The target is a thioredoxin domain-containing protein from Psychromonas, possibly just one domain of it: MEYEMLVCTHCLAVNRAARDHFSNSPLCASCGATLLPERPVDADLELFQHLIVESSLPVVADFWGAWSTDSHAMVSAFITMTQTFKGDAVFIKINSESEQVLAGRYDLQDIPTFILFKEGKEYHRLSGELTEQEFKAWLERYLRVKREIVSFNPNLVL

The starting design is a 94-residue minibinder: SALQRTIRLLKDEKSNFVRDAEHGRMESLQAKMDFLLAVQEALKRFVKDYPEYRDELQPLLNELVALVMSGASKEEVAAKMDAIIGVLEAVAAQ

Computed backbone of the complex, before any changes:
């Protein structure tokens, strides 16, 4: 049986949950909130640190800004990805203006910036407005839930 | 604009490659092909809109493939990515 360590985004408690129970909407043992939210969670430094230290799932962070038209354009896509990849990653939103420690730590060059964290470390990032298809392809590639081994063709034509 | 988004995507892929190389994550064929296919996809979108640049970009992509598959340094790969990005940036400046 495969288990994950899930951080409750409401009370910060760490919960151990079997992956084959994820479809049953596991609840936090301490506070009863869902462990697998259907929508992105607004995160401050405290929640972010708990996720980075304790979550066995990857974390996908949307560093956004209220002044950014591109951030607003990405809201629907990020919600859709949260639903599509529920149980595969934790999706959080970080306000880059109010969370300046985090924004500085990750050296944001553009807003929005999407960072994929694995095992508490930055793995990959993308920035700016993306189509939903581009964003989904990025997550499918780098969350790596399952990939077939394919023959490589190094002759890449434009 | 679609061109500026493609430039940003390529810059992010360059940065991601360097980070992966620094952490020993660019050794497998799968990691190498993930990077190369992401670059190819971005360049195909550019060439769809700017087909006159296919002949300039194809050799640069071929060189990038050769560098990555041969295990060239992250500095050599980044320099080739800068050459590719530079072609698109020159178009954006027009």
């Amino acid at each position: 049986m495969e288990y994950e360590m899930l951080v409750c985004t409401h009370c910060l408690a760490v919960n151990r949950a079997a992956r084959d129970h994820f479809s049953n909407s596991p609840l936090c043992a301490s506070c009863g909130a869902t462990l697998l939210p259907e929508r992105p969670v607004d995160a401050d430094l405290e929640l972010f640190q708990h996720l980075i230290v304790e979550s066995s799932l990857p974390v996908v962070a949307d560093f956004w800004g209220a002044w950014s038209t591109d951030s607003h354009a990405m809201v629907s896509a990020f919600i859709t990805m949260t639903q599509t990849f529920k149980g595969d990653a934790v999706f959080i939103k970080i306000n880059s203006e109010s969370e300046q420690v985090l924004a500085g730590r990750y050296d944001l060059q553009d807003i929005p910036t999407f960072i994929l964290f694995k095992e508490g470390k930055e793995y990959h990032r993308l920035s700016g407005e993306l189509t939903e298809q581009e964003f989904k392809a990025w997550l499918e590639r780098y969350l790596r839930v399952k990939r077939e081994i394919v023959s490589f063709n190094p002759n890449l034509v434009l | 604009s679609a061109l500026q988004r493609t430039i940003r995507l390529l810059k992010d892929e360059k940065s991601n490659f360097v980070r992966d190389a620094e952490h020993g994550r660019m050794e497998s064929l799968q990691a190498k092909m993930d990077f190369l296919l992401a670059v190819q996809e971005a360049l195909k979108r550019f060439v769809k809109d700017y087909p006159e640049y296919r002949d300039e970009l194809q050799p640069l992509l071929n060189e990038l493939v050769a560098l990555v598959m041969s295990g060239a340094s992250k500095e050599e790969v980044a320099a080739k990515m800068d050459a590719i990005i530079g072609v698109l940036e020159a178009v954006a400046a027009q």

The site has three parts. Binder helix 1 runs along the target's strand from E122 to S127, with D110 and E129 nearby. Helix 2 faces a target helix bearing E134, R141 and Y142. Helices 2 and 3 together meet the target's C-terminal tail, which includes the hydrophobic F152, P154, L156 and L158.

All structures and binding effects here are computed, not observed. Each variant is built on, and compared with, the best design so far, called the incumbent.

The predicted effect of R8->E on binding is a reduction. In helix 1, R8 forms a salt bridge with the target's D110 and rests against S127. Glutamate would put a negative charge beside that aspartate, a likely cause, although the variant has no reliable pose to inspect. The starting design stays.

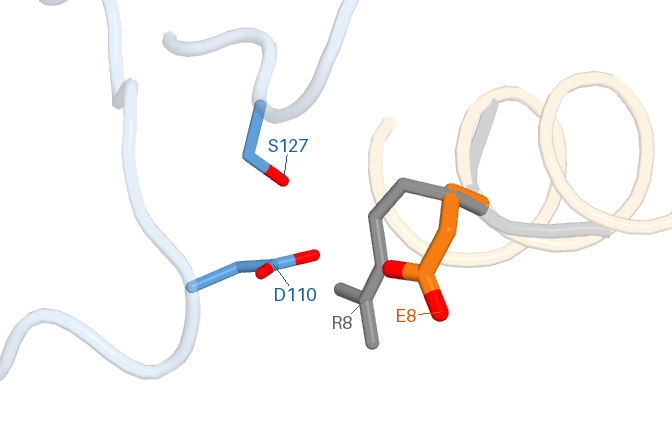
R8->E near target D110 and S127, overlaid on the earlier design's pose, with the old side chain gray, the new one orange and target residues blue. These views use one predicted model apiece and draw its polar contacts as dashes; the text follows the consensus of the predictions, so the two can differ.

For D34->Y, predicted affinity improves. The helix 2 aspartate touches the target's R141 and pairs with R144. Tyrosine gives up that salt bridge but lies against both R141 and Y142, while the binder's L29 and L37 gain contacts with the tail. A broad aromatic face seems worth more here than the charge pair. This variant becomes the incumbent.

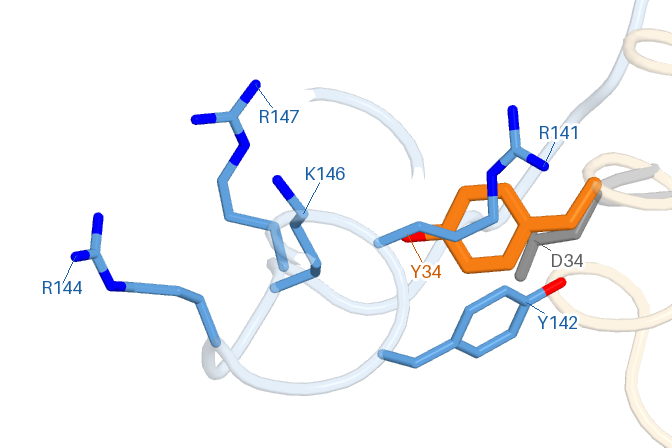
D34->Y with target R141, Y142, R144, K146 and R147.

Given L9->Y, the variant is expected to bind better than the incumbent. Leucine in helix 1 only grazes the target's L126, whereas the longer tyrosine settles against it, plausibly filling spare room. The binder's E41 also gains a salt bridge with target R141. Y9 is carried forward alongside Y34.

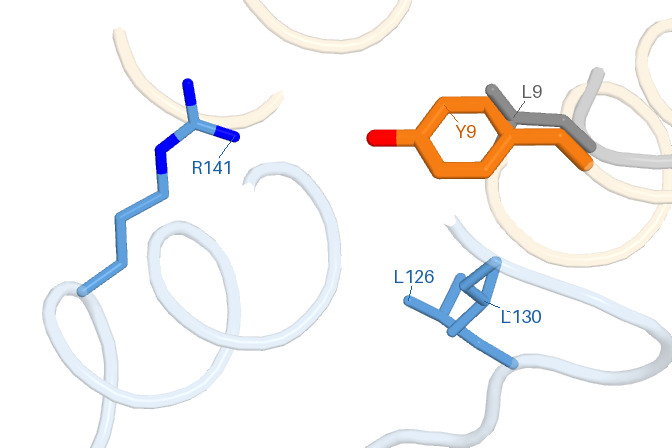
L9->Y with target L126, L130 and R141.

The modelled effect of R5->N + D20->H + Q40->M is neutral. N5 loses arginine's salt bridge with the target's E129. H20 hydrogen-bonds to the backbone of target Y123 instead of to H124, which the binder's E13 and N16 now engage. M40 stays against target L156 but drops glutamine's bond to the V157 backbone. Gains and losses may cancel, and none of the three is kept.

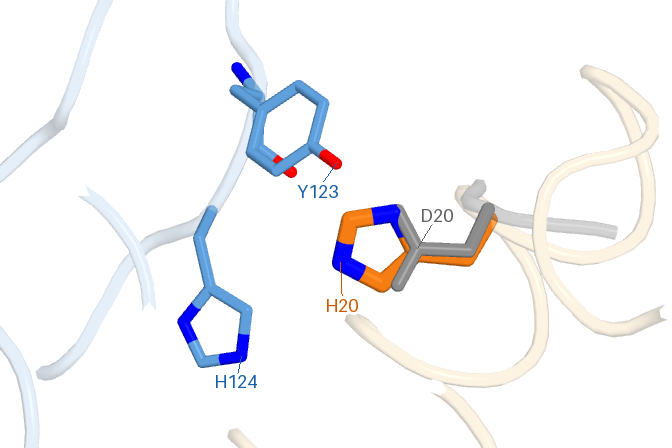
D20->H with target Y123 and H124.

With Y34->D, predicted affinity falls. The returning aspartate recovers its salt bridge with the target's R144 but loses Y142, and the binder's L37 leaves target F152. A new hydrogen bond from binder E13 to Y142 does not appear to compensate. The reversal supports the earlier reading, and Y34 stays.

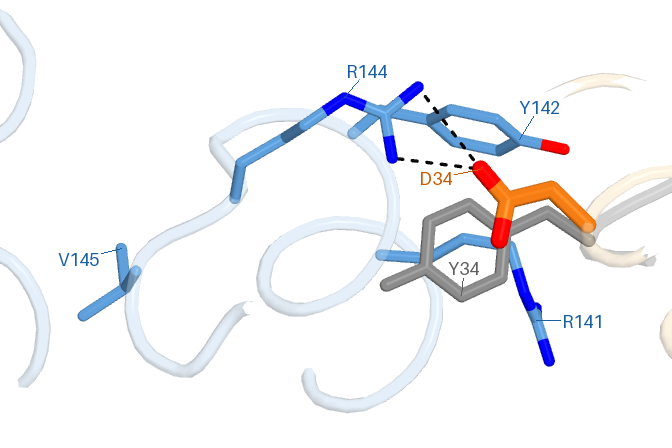
Y34->D with target R141, Y142, R144 and V145.

Given R54->F, the variant should bind about as well as the incumbent. In helix 3, arginine both touches the target's L158 and hydrogen-bonds to its backbone. Phenylalanine keeps only the packing, so either the bond matters little or the ring makes up for it. R54 remains.

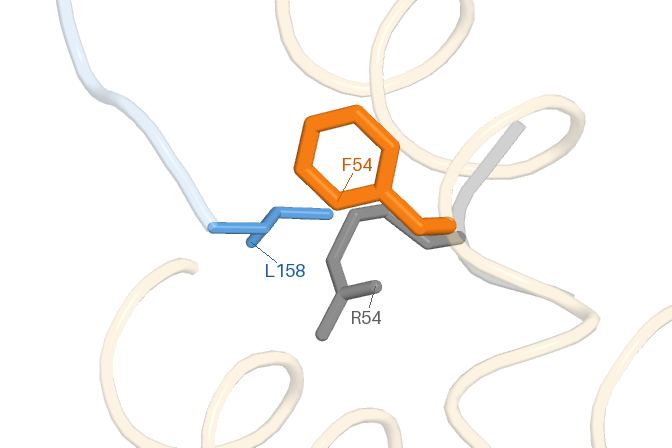
R54->F with target L158.

The computed effect of Y34->V is a large loss of binding. Valine still touches the target's R141 and Y142, so the contact partners alone do not explain it. A small, branched side chain probably covers them less well than a ring, and it is less comfortable in a helix. Y34 is again retained.

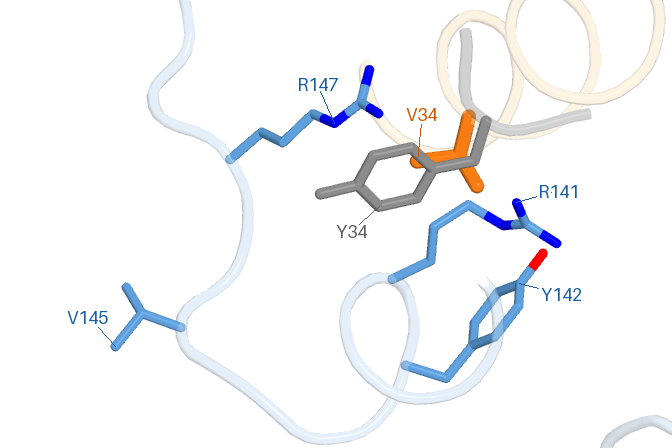
Y34->V with target R141, Y142, V145 and R147.

For L29->I + L61->M, predicted affinity is essentially unaltered. L29 in helix 2 lies along the target's tail from I149 to F152, while isoleucine just brushes F152. In helix 3, methionine takes over leucine's contacts with target L156 and L158. Shedding so much contact at no net cost suggests that position 29 contributes little, unless M61 offsets it. Neither is adopted.

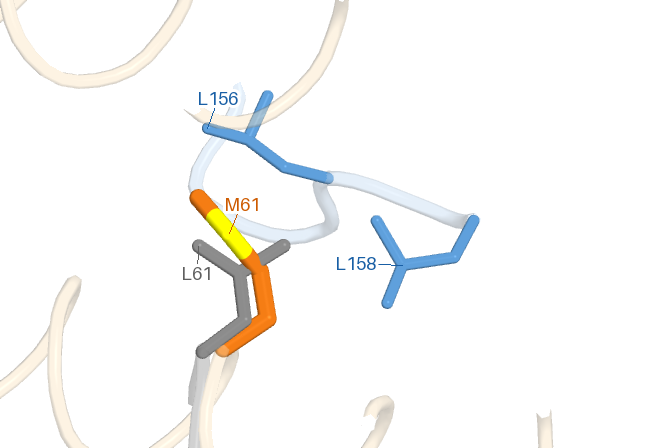
L61->M with target L156 and L158.

Given L37->P, the variant is expected to fall far short of the incumbent. L37 rests on the target's F152, which proline scarcely reaches. Proline also lacks the backbone NH that the middle of a helix needs. Distortion of helix 2 would explain why binder Y34 loses target Y142 and binder E41 loses its salt bridge with R141. Leucine stays.

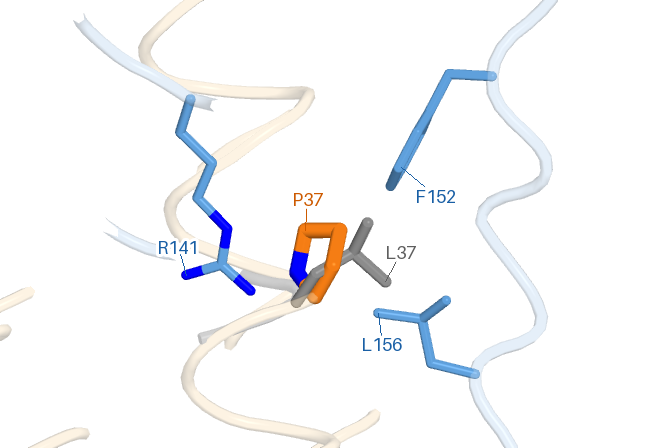
L37->P with target R141, F152 and L156.

The predicted effect of L43->K is a steep drop in binding. Lysine in helix 2 still touches the target's L158, as leucine does, but the pose shifts: binder K44 leaves L158 and binder L36 leaves F152. The likely trouble is a charge in the greasy pocket that holds the end of the tail. The substitution is dropped.

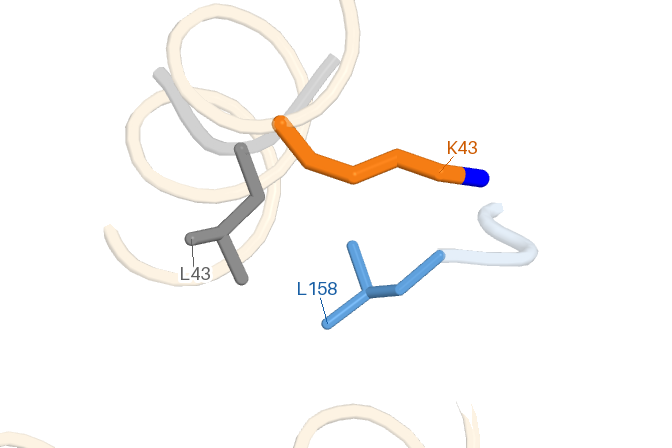
L43->K with target L158.

With V65->K, modelled affinity is weaker. Valine in helix 3 sits against the target's P154 and L156. Lysine keeps L156 and adds hydrogen bonds to N153 and the P154 backbone, but the binder's M33 and L36 both lose target F152. The new polar bonds seem a poor trade for that hydrophobic packing, and V65 is kept.

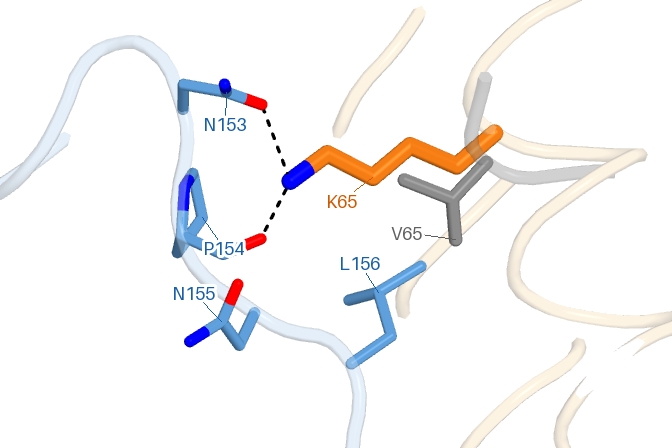
V65->K with target N153, P154, N155 and L156.

Given E41->K, the variant is expected to bind less well than the incumbent. E41 in helix 2 forms a salt bridge with the target's R141. Lysine cannot pair with arginine and makes only glancing contact with target E134, so the reversal apparently breaks one charge pair without building another. E41 stays.

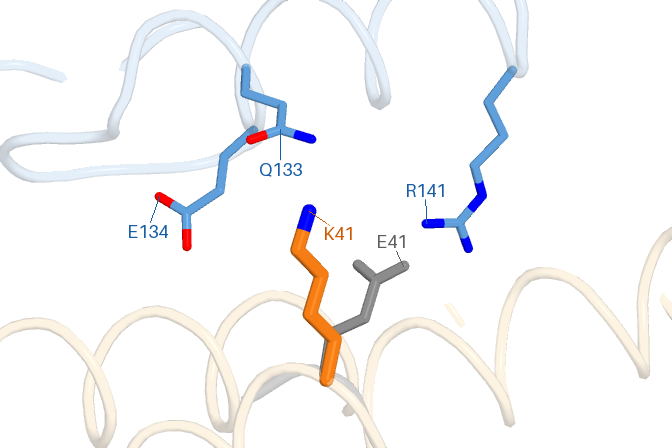
E41->K with target Q133, E134 and R141.

The computed effect of L37->I is neutral. Isoleucine meets the target's F152 just as leucine does. Set beside the proline result, this suggests that the position needs a hydrophobic residue that keeps the helix intact, with some freedom in shape. The incumbent is unchanged.

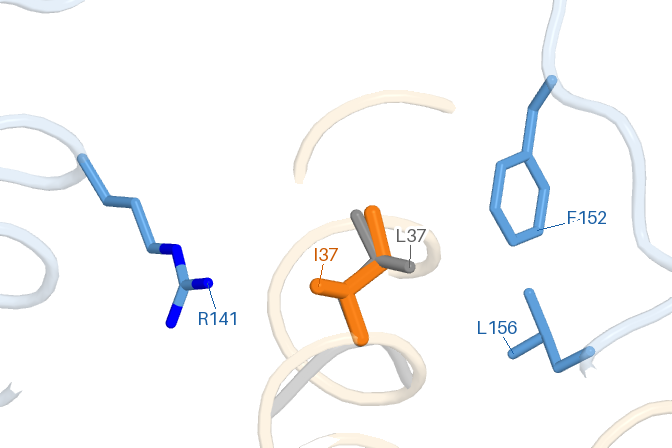
L37->I with target R141, F152 and L156.

For Y9->I + R25->F, predicted affinity is badly compromised. In the incumbent, Y9 leans on the target's L126, and the loop residue R25 touches target Y123 and hydrogen-bonds to its backbone. Isoleucine has less reach, and phenylalanine cannot make that bond. With no trustworthy pose and two simultaneous changes, the blame cannot be divided. Both are discarded.

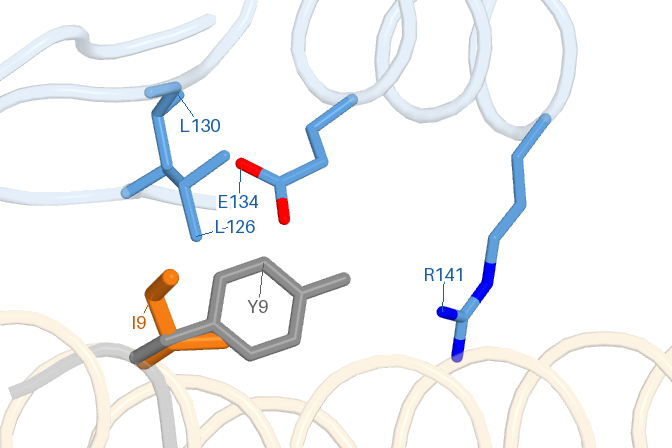
Y9->I with target L126, L130, E134 and R141.

Given D12->E + Q40->Y + K48->R, the variant is expected to bind far worse than the incumbent. D12 in helix 1 touches the target's L126 and hydrogen-bonds to both the side chain and backbone of S127, a geometry that a longer acid could spoil. Tyrosine might crowd the tail where Q40 meets it, while K48 has no stable target contact. These are guesses, since the variant's pose is uncertain, and nothing is carried forward.

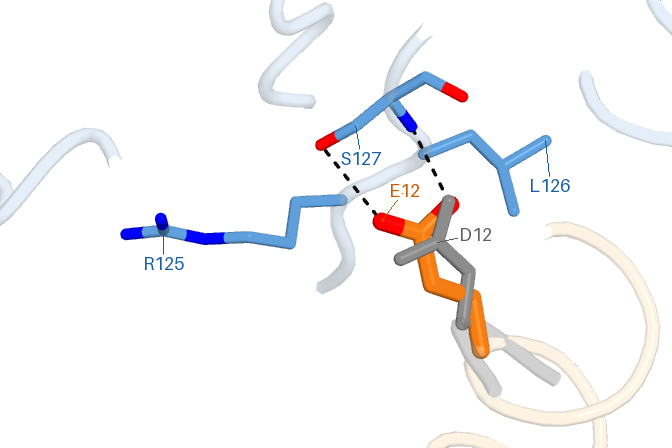
D12->E with target R125, L126 and S127.

The predicted effect of L29->P + L57->F is an improvement. Proline gives up leucine's contacts with target I149 through F152, and F57 in helix 3 only grazes target L158, as leucine does. The contacts do not explain the gain. Position 29 is near the start of helix 2, where proline is much better tolerated than mid-helix, so the binder's own shape may be involved. Both substitutions enter the incumbent.

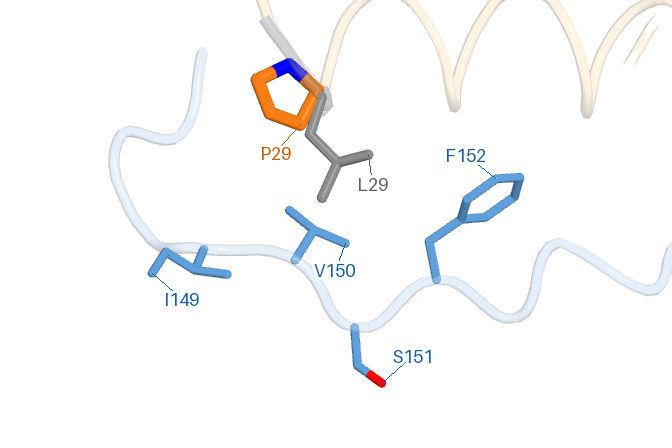
L29->P with target I149, V150, S151 and F152.

With D12->F + F57->L, predicted affinity drops sharply, and no dependable pose emerges. Phenylalanine cannot make D12's hydrogen bonds to the target's S127 and adds bulk against the strand. Because leucine at 57 is compatible with a defined pose in earlier designs, D12->F is the stronger suspect, though it is not tested alone. The incumbent stands.

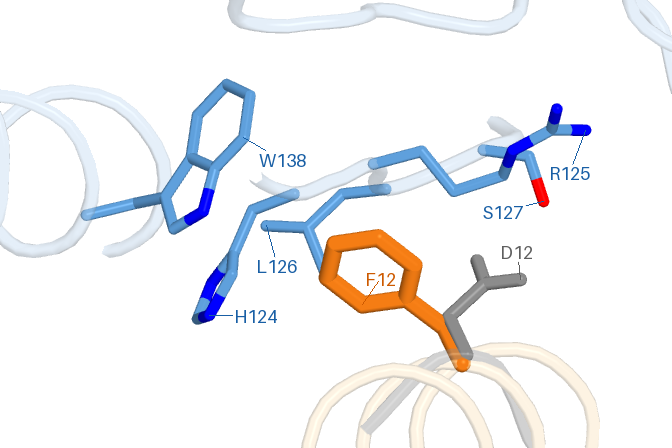
D12->F overlaid on the earlier design's pose, with target H124, R125, L126, S127 and W138.

Given E13->L + F57->V + Q58->V, the variant is expected to surpass the incumbent. E13 only brushes the target's L126, L13 has no steady contact, and position 57 stays at the fringe of target L158. V58 loses glutamine's hydrogen bonds to the L156 and L158 backbone but still rests on L158. Elsewhere, binder Y9 reaches target E134 and binder R25 regains a bond to the Y123 backbone. A more hydrophobic seat for L158 may help, but no single substitution can be credited. All three are kept.

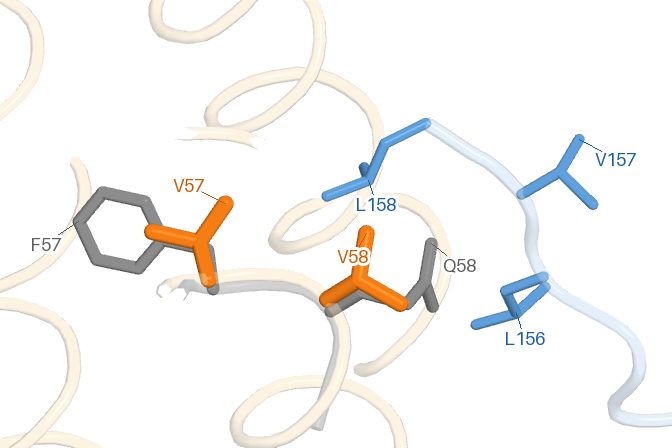
Q58->V and F57->V with target L156, V157 and L158.

That variant is the best overall. It has a confidently modelled interface and is predicted to bind far better than the starting design, from which it differs by L9->Y + E13->L + L29->P + D34->Y + L57->V + Q58->V.

Its sequence is: SALQRTIRYLKDLKSNFVRDAEHGRMESPQAKMYFLLAVQEALKRFVKDYPEYRDEVVPLLNELVALVMSGASKEEVAAKMDAIIGVLEAVAAQ

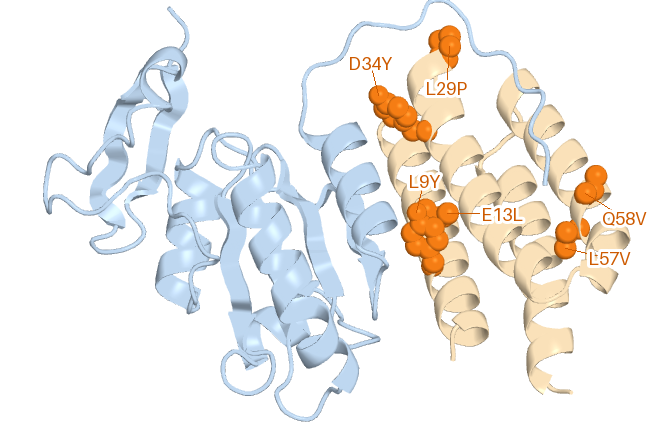
The final complex, with the target pale blue, the binder pale orange and the side chains that differ from the start as orange spheres.

For this target, the predictions favor tyrosine at two binder positions: 34, against the target's R141 and Y142, and 9, against L126. Each is supported by a substitution made alone, and at 34 neither aspartate nor valine comes up to the ring. They also favor matched charges, with binder R8 opposite target D110 and binder E41 opposite R141, and they disfavor reversing either. Along the strand, it looks prudent to keep the binder's short, hydrogen-bonding D12 at S127 and R25 at Y123, though these are only changed in combination with other residues.

Around the target's tail, the predictions favor a hydrophobic lining: leucine or isoleucine at binder position 37 near F152, L43 against L158, and V65 against P154 and L156. Lysine at 43 or 65 and proline in the middle of helix 2 are best avoided. Binder positions 29, 54, 57 and 58 appear more forgiving, and the hydrogen bonds that 54 and 58 can make to the tail's backbone seem to matter less than keeping its nonpolar side chains covered.